Q: What surface of the target does this binder cover?

A: A mostly β-strand face, rich in small side chains, on an MmpS family transport accessory protein from Streptomyces. The binder is a helical miniprotein of 93 residues. All structures here are modelled, and the effects on binding are predicted from them, not measured.

Q: The target sequence is: MRYEVTGTAESVSIAYSTWQDGDQSTSQVTARSLPWTKEVTAKGFMKGATLGVTLGESGGEVACSVIVDDQPPRRATASGAFATATCSGS

The starting binder is: EEEEEEEEEEDLEDYAQLILIMVITLNRQLRAASKSSKAAKAILISVAEQTVEEAQEILDEMEKRSPSDDSIIEDIKSPVEDLEEILAKIKSS

Here is the predicted structure of the unmutated complex.
């Protein structure tokens, strides 16, 4: 599965779900450039695949996408300072 | 509206994950906001306070539905406490 964040923002805060041995965890990163992508291997049960992105003070526009192999992408968008977009693959 | 406990527990976990994601991203933004304008800080504080309230509601509901020791509840409490702490600091500065 793959997480994607696209848009015009300069810097965004990203948090996303990961899995280790069937246990779900959350990772975070600050992206200084878009697009940002991350491939994650979902091991075991795949509920709650979640991607969140929060814009910084400069705002801009952002879209999150959660792509699970055979399914259509799940997308959400946000714009403006500190706006947040969240996407769930379930 | 009385006996949806098992299905709502699964739905609550989905909501909890979304809230956790939001809390984590807001923590990052608050920590970066030291040089932001007062107007920008006010917007971020408002969003973060709403998110904390939603997180507390989710935690309270999860504890009622799963009174056993649940590590997901603890995984959410720590970031929420961190968010509350940074909120207090930025509001006083």
């Amino acid at each position: 599965m793959r997480y994607e964040v696209t848009g015009t923002a300069e810097s965004v805060s990203i948090a996303y779900s990961t899995w280790q041995d069937g246990d779900q965890s959350t990772s975070q990163v600050t992206a200084r450039s878009l697009p940002w992508t991350k491939e994650v291997t979902a091991k075991g049960f795949m509920k709650g695949a979640t991607l969140g992105v929060t814009l910084g003070e400069s705002g801009g526009e952002v879209a999150c996408s959660v792509i699970v192999d055979d399914q259509p992408p799940r997308r959400a968008t946000a714009s403006g300072a500190f706006a947040t977009a969240t996407c769930s693959g379930s | 509206e009385e006996e949806e406990e098992e299905e709502e527990e699964e739905d609550l976990e989905d909501y909890a994950q979304l809230i956790l994601i939001m809390v984590i991203t807001l923590n990052r933004q608050l920590r970066a906001a030291s040089k932001s304008s007062k107007a920008a800080k006010a917007i971020l504080i408002s969003v973060a306070e709403q998110t904390v309230e939603e997180a507390q509601e989710i935690l309270d509901e999860m504890e009622k539905r799963s009174p056993s020791d649940d590590s997901i509840i603890e995984d959410i409490k720590s970031p929420v406490e961190d968010l509350e702490e940074i909120l207090a600091k930025i509001k006083s500065s």

Is any binding benefit predicted from D14N/A40K?

A: None. It's a predicted liability. Binder D14 only grazes the target, while A40, in a loop, rests against target E57 and F82. Lysine might pair with that glutamate, but may be too long for an alanine's space. The mutant has no reliable pose, so neither edit can be singled out, and the starting design stays the current lead.

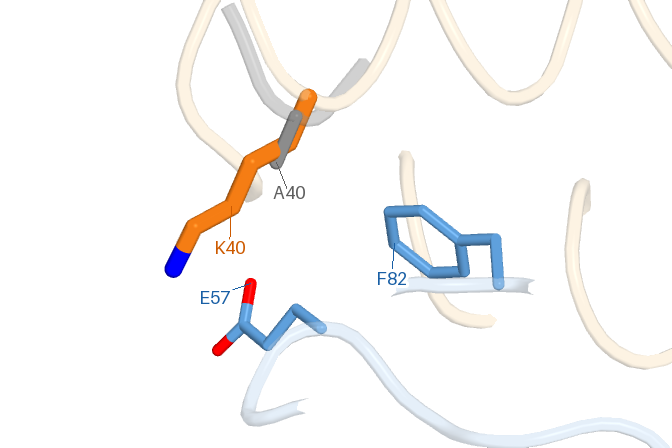
A40K beside target E57 and F82, with the old side chain gray, the new one orange and target residues blue. Each close-up shows one of several predicted models, with close polar atoms joined by dashes; the text counts only contacts that most of the models share.

Q: My colleague expects T25E/L44I to bind more poorly than the current lead. Is that so?

A: Yes, the prediction agrees. Binder T25, on helix 1, fits against target S13, I14 and A15 and hydrogen-bonds to T54. Binder L44, on helix 2, touches target F82. The mutant cannot be placed with confidence, but a long, charged glutamate plausibly fits badly in threonine's niche.

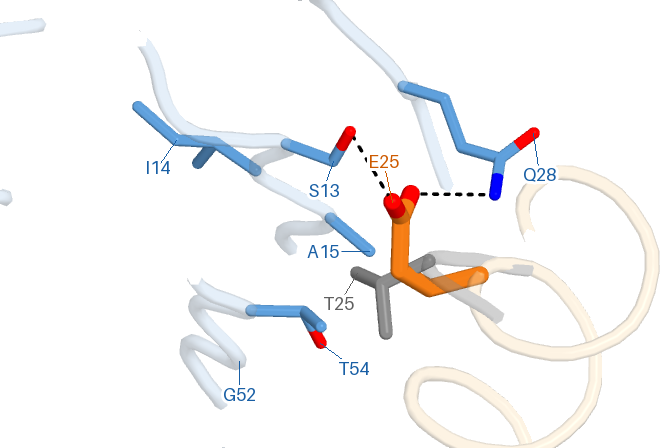
T25E among target S13, I14, A15 and T54.

Q: What happens to affinity when L18V/S36K/L44V is introduced?

A: Predicted affinity rises, and this becomes the current lead. Binder V18 keeps target T86 but lets go of T50, which binder Q17 picks up. V44 still touches target F82, and K36 loses serine's hydrogen bond to target E57. Binder Q29 gains packing against target L55 and G56, so the smaller valines may let the helices settle differently, though no edit is isolated.

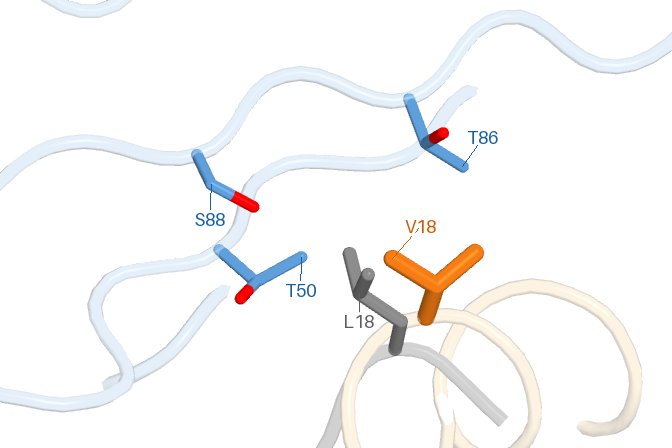
L18V near target T50, T86 and S88.

Q: Any benefit from V18Q/T25S/L30V?

A: None. It's a large predicted liability, with no dependable pose. These helix 1 edits put a polar group where valine meets target T86, remove threonine's methyl near target A15, and shorten a leucine touching target F82. Lost nonpolar packing is a reasonable guess.

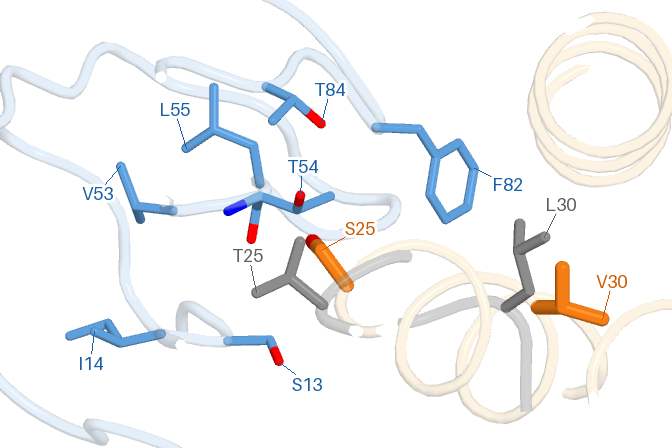
T25S and L30V laid onto the earlier pose, near target S13, T54 and F82.

Q: Is Q17R/Q29Y/S37Y expected to weaken binding, as my colleague suspects?

A: Yes, predicted binding is far weaker. Binder Q17 hydrogen-bonds to target S17, binder Q29 to the backbone of target S11 and T54, and binder S37 to target E57. The bulkier replacements may disrupt these bonds or crowd the surface, but their placement is uncertain.

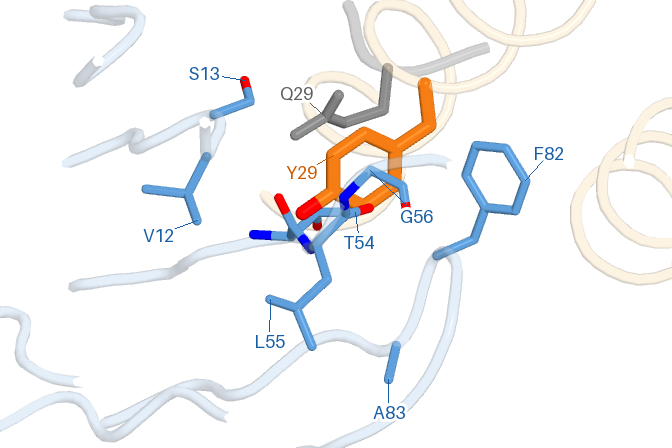
Q29Y laid onto the earlier pose, among target S13, T54, L55 and F82.

Q: What does Q17K/T25V do to affinity?

A: Predicted affinity falls sharply, and no convincing pose emerges. Valine has threonine's shape but lacks the hydroxyl that bonds to target T54, which may matter. Lysine could also disturb binder Q17's contacts with target S17 and T50, so the cause is unresolved.

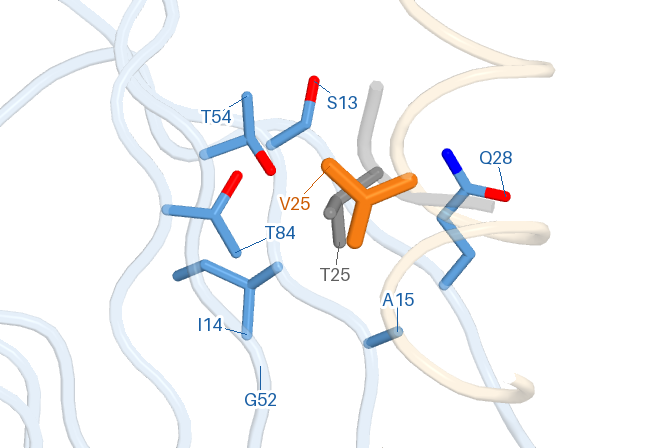
T25V beside target S13, A15 and T54.

Q: Does D14I/V47N bring any benefit?

A: Yes, a predicted benefit, and both edits carry forward. Binder D14 has no stable contact, whereas I14 lies against target Q24 and G48. On helix 2, N47 trades valine's contact with target F82 for packing on A83 and a hydrogen bond to the A81 backbone. Either edit could help by anchoring an edge of the interface. The pose also shifts, bringing binder E7 to target K47 and binder D11 to target G48.

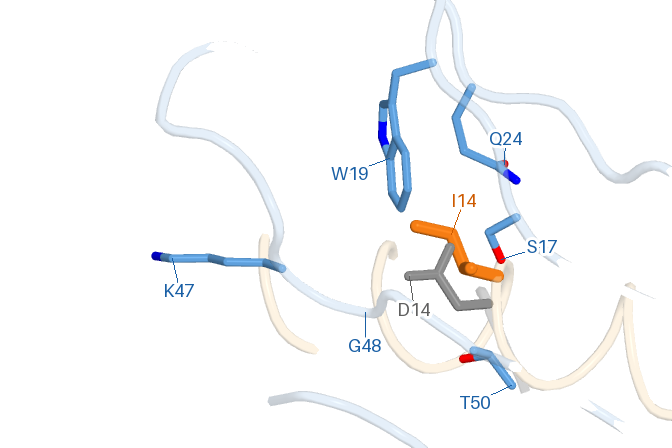
D14I near target Q24 and G48, with the old binder laid onto the new pose.

Q: My colleague predicts poorer binding for I21M/T25H. What is your opinion?

A: The prediction sides with your colleague. Binder M21 reaches the same target residues as isoleucine: A15, T26 and Q28. H25 loses threonine's packing against target T54, and binder L26 loses target T54 and T84. The larger ring may prop helix 1 away from the sheet.

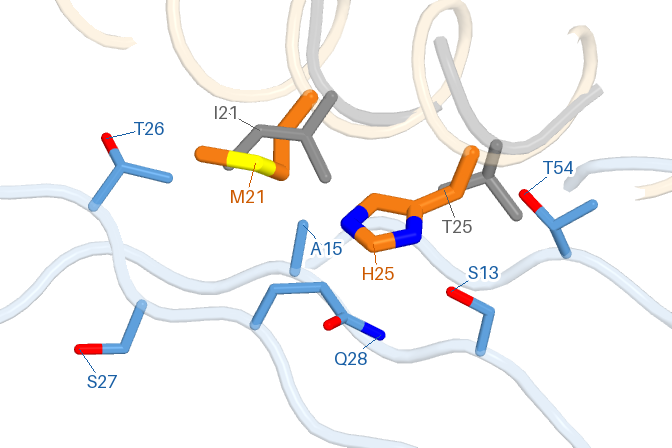
I21M and T25H facing target A15, T26, Q28 and T54.

Q: How does affinity respond to K36L/N47K?

A: Computed affinity drops steeply, and the binder adopts a different pose. Its loop position 36 has no lasting contact either way. K47 bonds to the backbone of target F82, giving up asparagine's hold on A81 and A83. That loss is the likelier cause, though the edits come together.

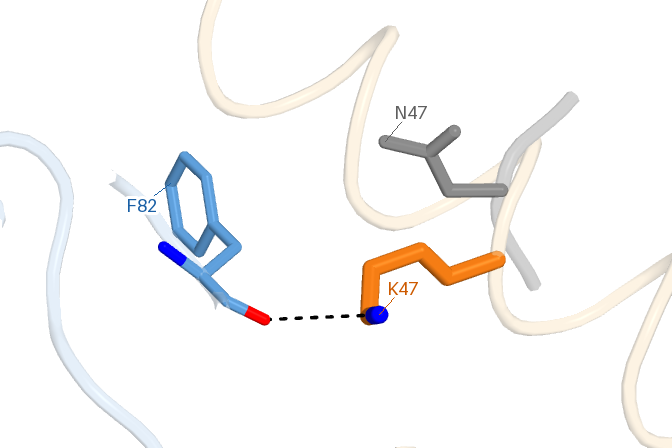
N47K beside target F82, with the old binder laid onto the new pose.

Q: Is anything gained from M22Y/L26F/K36R?

A: No, it's a major predicted liability. Binder Y22 gains a hydrogen bond to target T86 but loses methionine's contact with G52. F26 only brushes target T54 and T84, where leucine sits snugly, and R36 just reaches target F82. The pose shifts, and binder E7 and D11 lose their contacts. Aromatic rings may be too bulky for this stretch of helix 1.

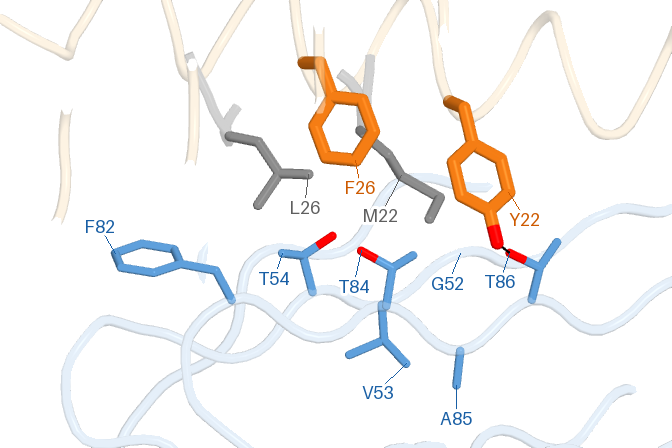
M22Y and L26F over target G52, T54, T84 and T86.

Q: Is my colleague justified in expecting E1N/Q17K to bind more poorly?

A: No, it is predicted to bind more strongly and becomes the current lead. Binder position 1 stays out of the interface. Q17 hydrogen-bonds to target T26, while the longer lysine lies along T26 and bonds to target Q24, which probably explains the gain. Q17K also appears in the earlier losing pair, so T25V or the earlier pose may account for that result.

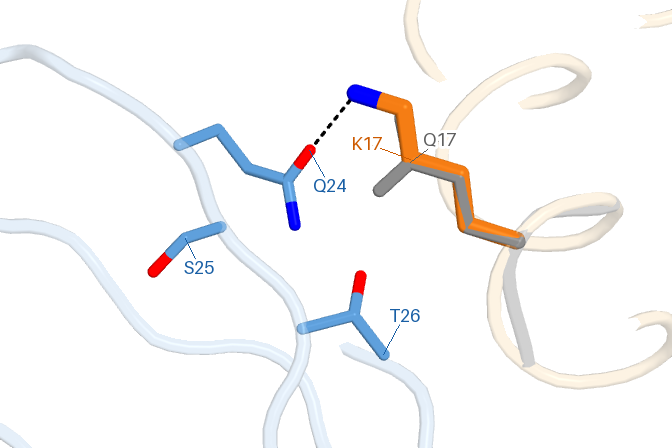
Q17K beside target Q24, S25 and T26.

Q: What happens to affinity with K17A/I21V/L26I?

A: Modelled affinity falls a long way, leaving no trustworthy pose. Alanine cannot keep the bond to target Q24, valine has less reach toward target A15, T26 and Q28, and isoleucine reshapes the side chain facing target T54, F82 and T84. Any of these could loosen helix 1.

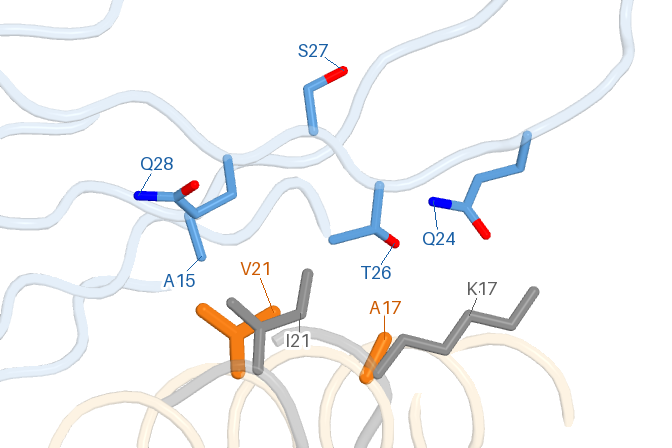
I21V and K17A laid onto the earlier pose, near target A15, Q24, T26 and Q28.

Q: Any binding benefit from E7R/Q29L?

A: Yes, a predicted one, and both edits are kept. Binder R7 forfeits a salt bridge to target K47, which seems unlikely to help. By this stage Q29 simply rests on target F82 without its earlier hydrogen bonds, and nonpolar leucine may suit that ring better. In the loop, binder S34 replaces S37 in bonding to target E57.

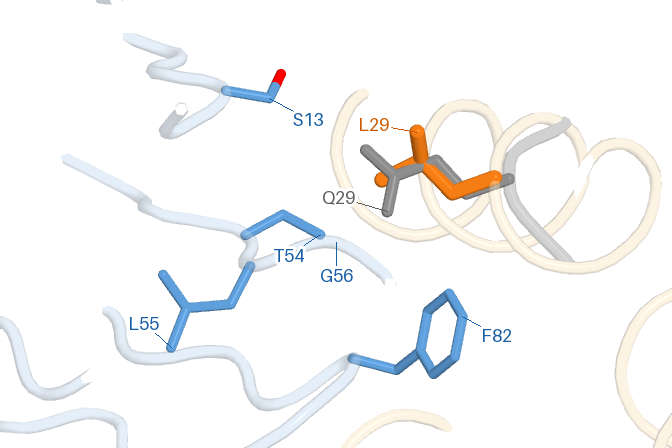
Q29L near target T54 and F82.

Q: My colleague expects D11M/E54Q/I76L to weaken binding. Does it?

A: No, predicted binding is stronger, making this the current lead. Binder M11 gives up aspartate's hydrogen bond to target G48 but lies against both K47 and G48, perhaps burying more nonpolar surface. Q54 keeps the bond to target T86 without a charge, and L76, on helix 3, makes no regular contact. Their shares of the gain are unknown.

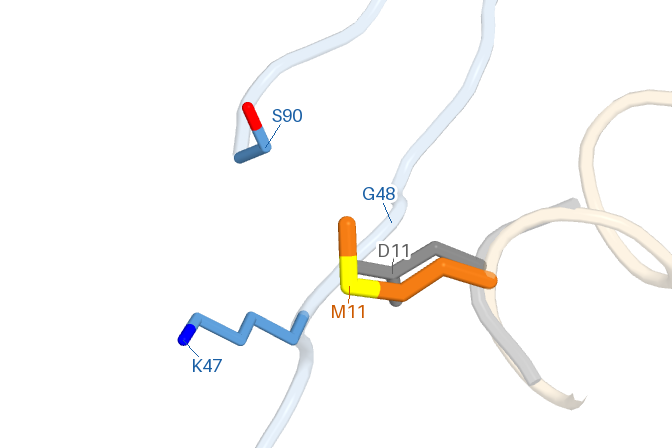
D11M beside target K47, G48 and S90.

Q: Where does affinity go with E5D/E53A/V80I?

A: Predicted affinity holds about steady, and the current lead stays. These positions, one on each helix, have no persistent target contact before or after. Binder L26 loses its packing against target T54 and T84, and the contacts don't explain why that costs so little.

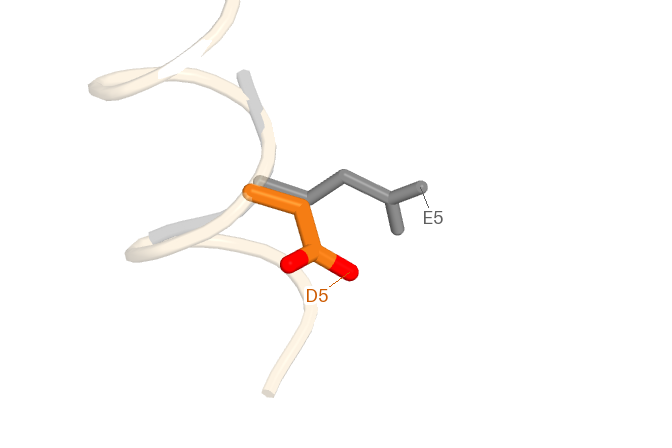
E5D, with no target residue close enough to be drawn.

Q: Is there a benefit from E8R/I72L/E81R?

A: No predicted benefit and no harm, so the edits are not kept. None of these positions engages the target, which probably explains why even charge reversals are tolerated. Binder L26 again loses target T54 and T84.

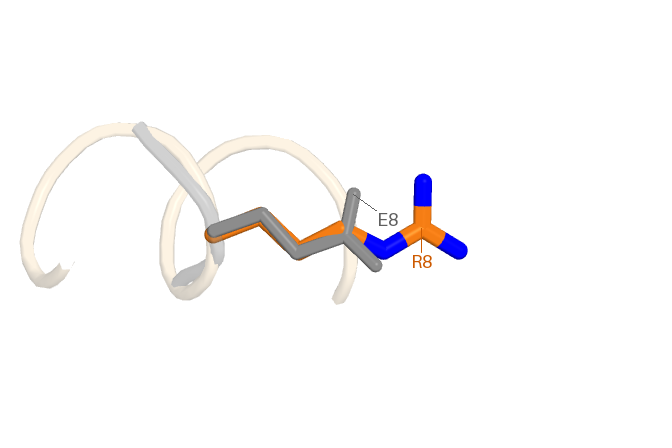
E8R, with no target residue near enough to show.

Q: Which design comes out best overall?

A: The current lead, which is predicted to bind far better than the start, with a confidently modelled interface. It carries E1N/E7R/D11M/D14I/Q17K/L18V/Q29L/S36K/L44V/V47N/E54Q/I76L.

Its sequence is: NEEEEEREEEMLEIYAKVILIMVITLNRLLRAASKKSKAAKAIVISNAEQTVEQAQEILDEMEKRSPSDDSIIEDLKSPVEDLEEILAKIKSS

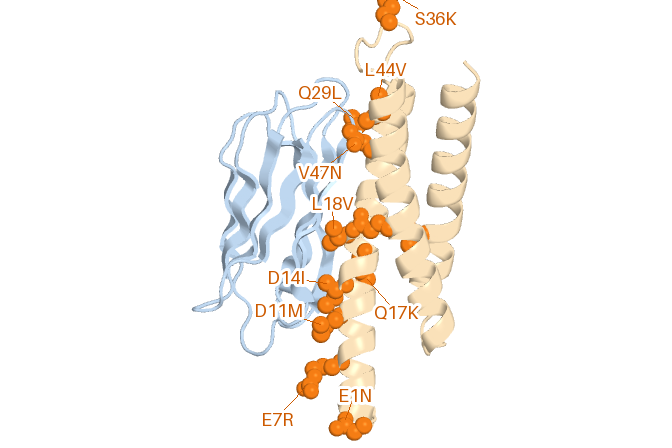
The final complex, with the target pale blue, the binder pale orange and side chains that differ from the start as orange spheres.

Q: So what does this target want from a binder?

A: The predictions favor a helix that lays moderately sized, mostly nonpolar side chains across the sheet. Binder V18, I21, M22, T25 and L26 form the center, and L26, L29, L30, A33 and V44 gather around target F82. At the other end, nonpolar M11 and I14 cover the area around target K47, G48 and Q24.

Around that center, they favor hydrogen-bonding side chains: binder K17 to target Q24, binder N47 to the target A81 backbone, binder T51 to target T84, and binder Y15 and Q54 to target T86.

Because the edits come in groups, the cautions are inferences. The predictions favor keeping threonine at binder position 25, since mutants with glutamate, serine, valine or histidine there all fare worse. They also argue against aromatic rings at 22, 26 and 29, lysine at 40 or 47, and trimming the side chains at 17, 21 or 30.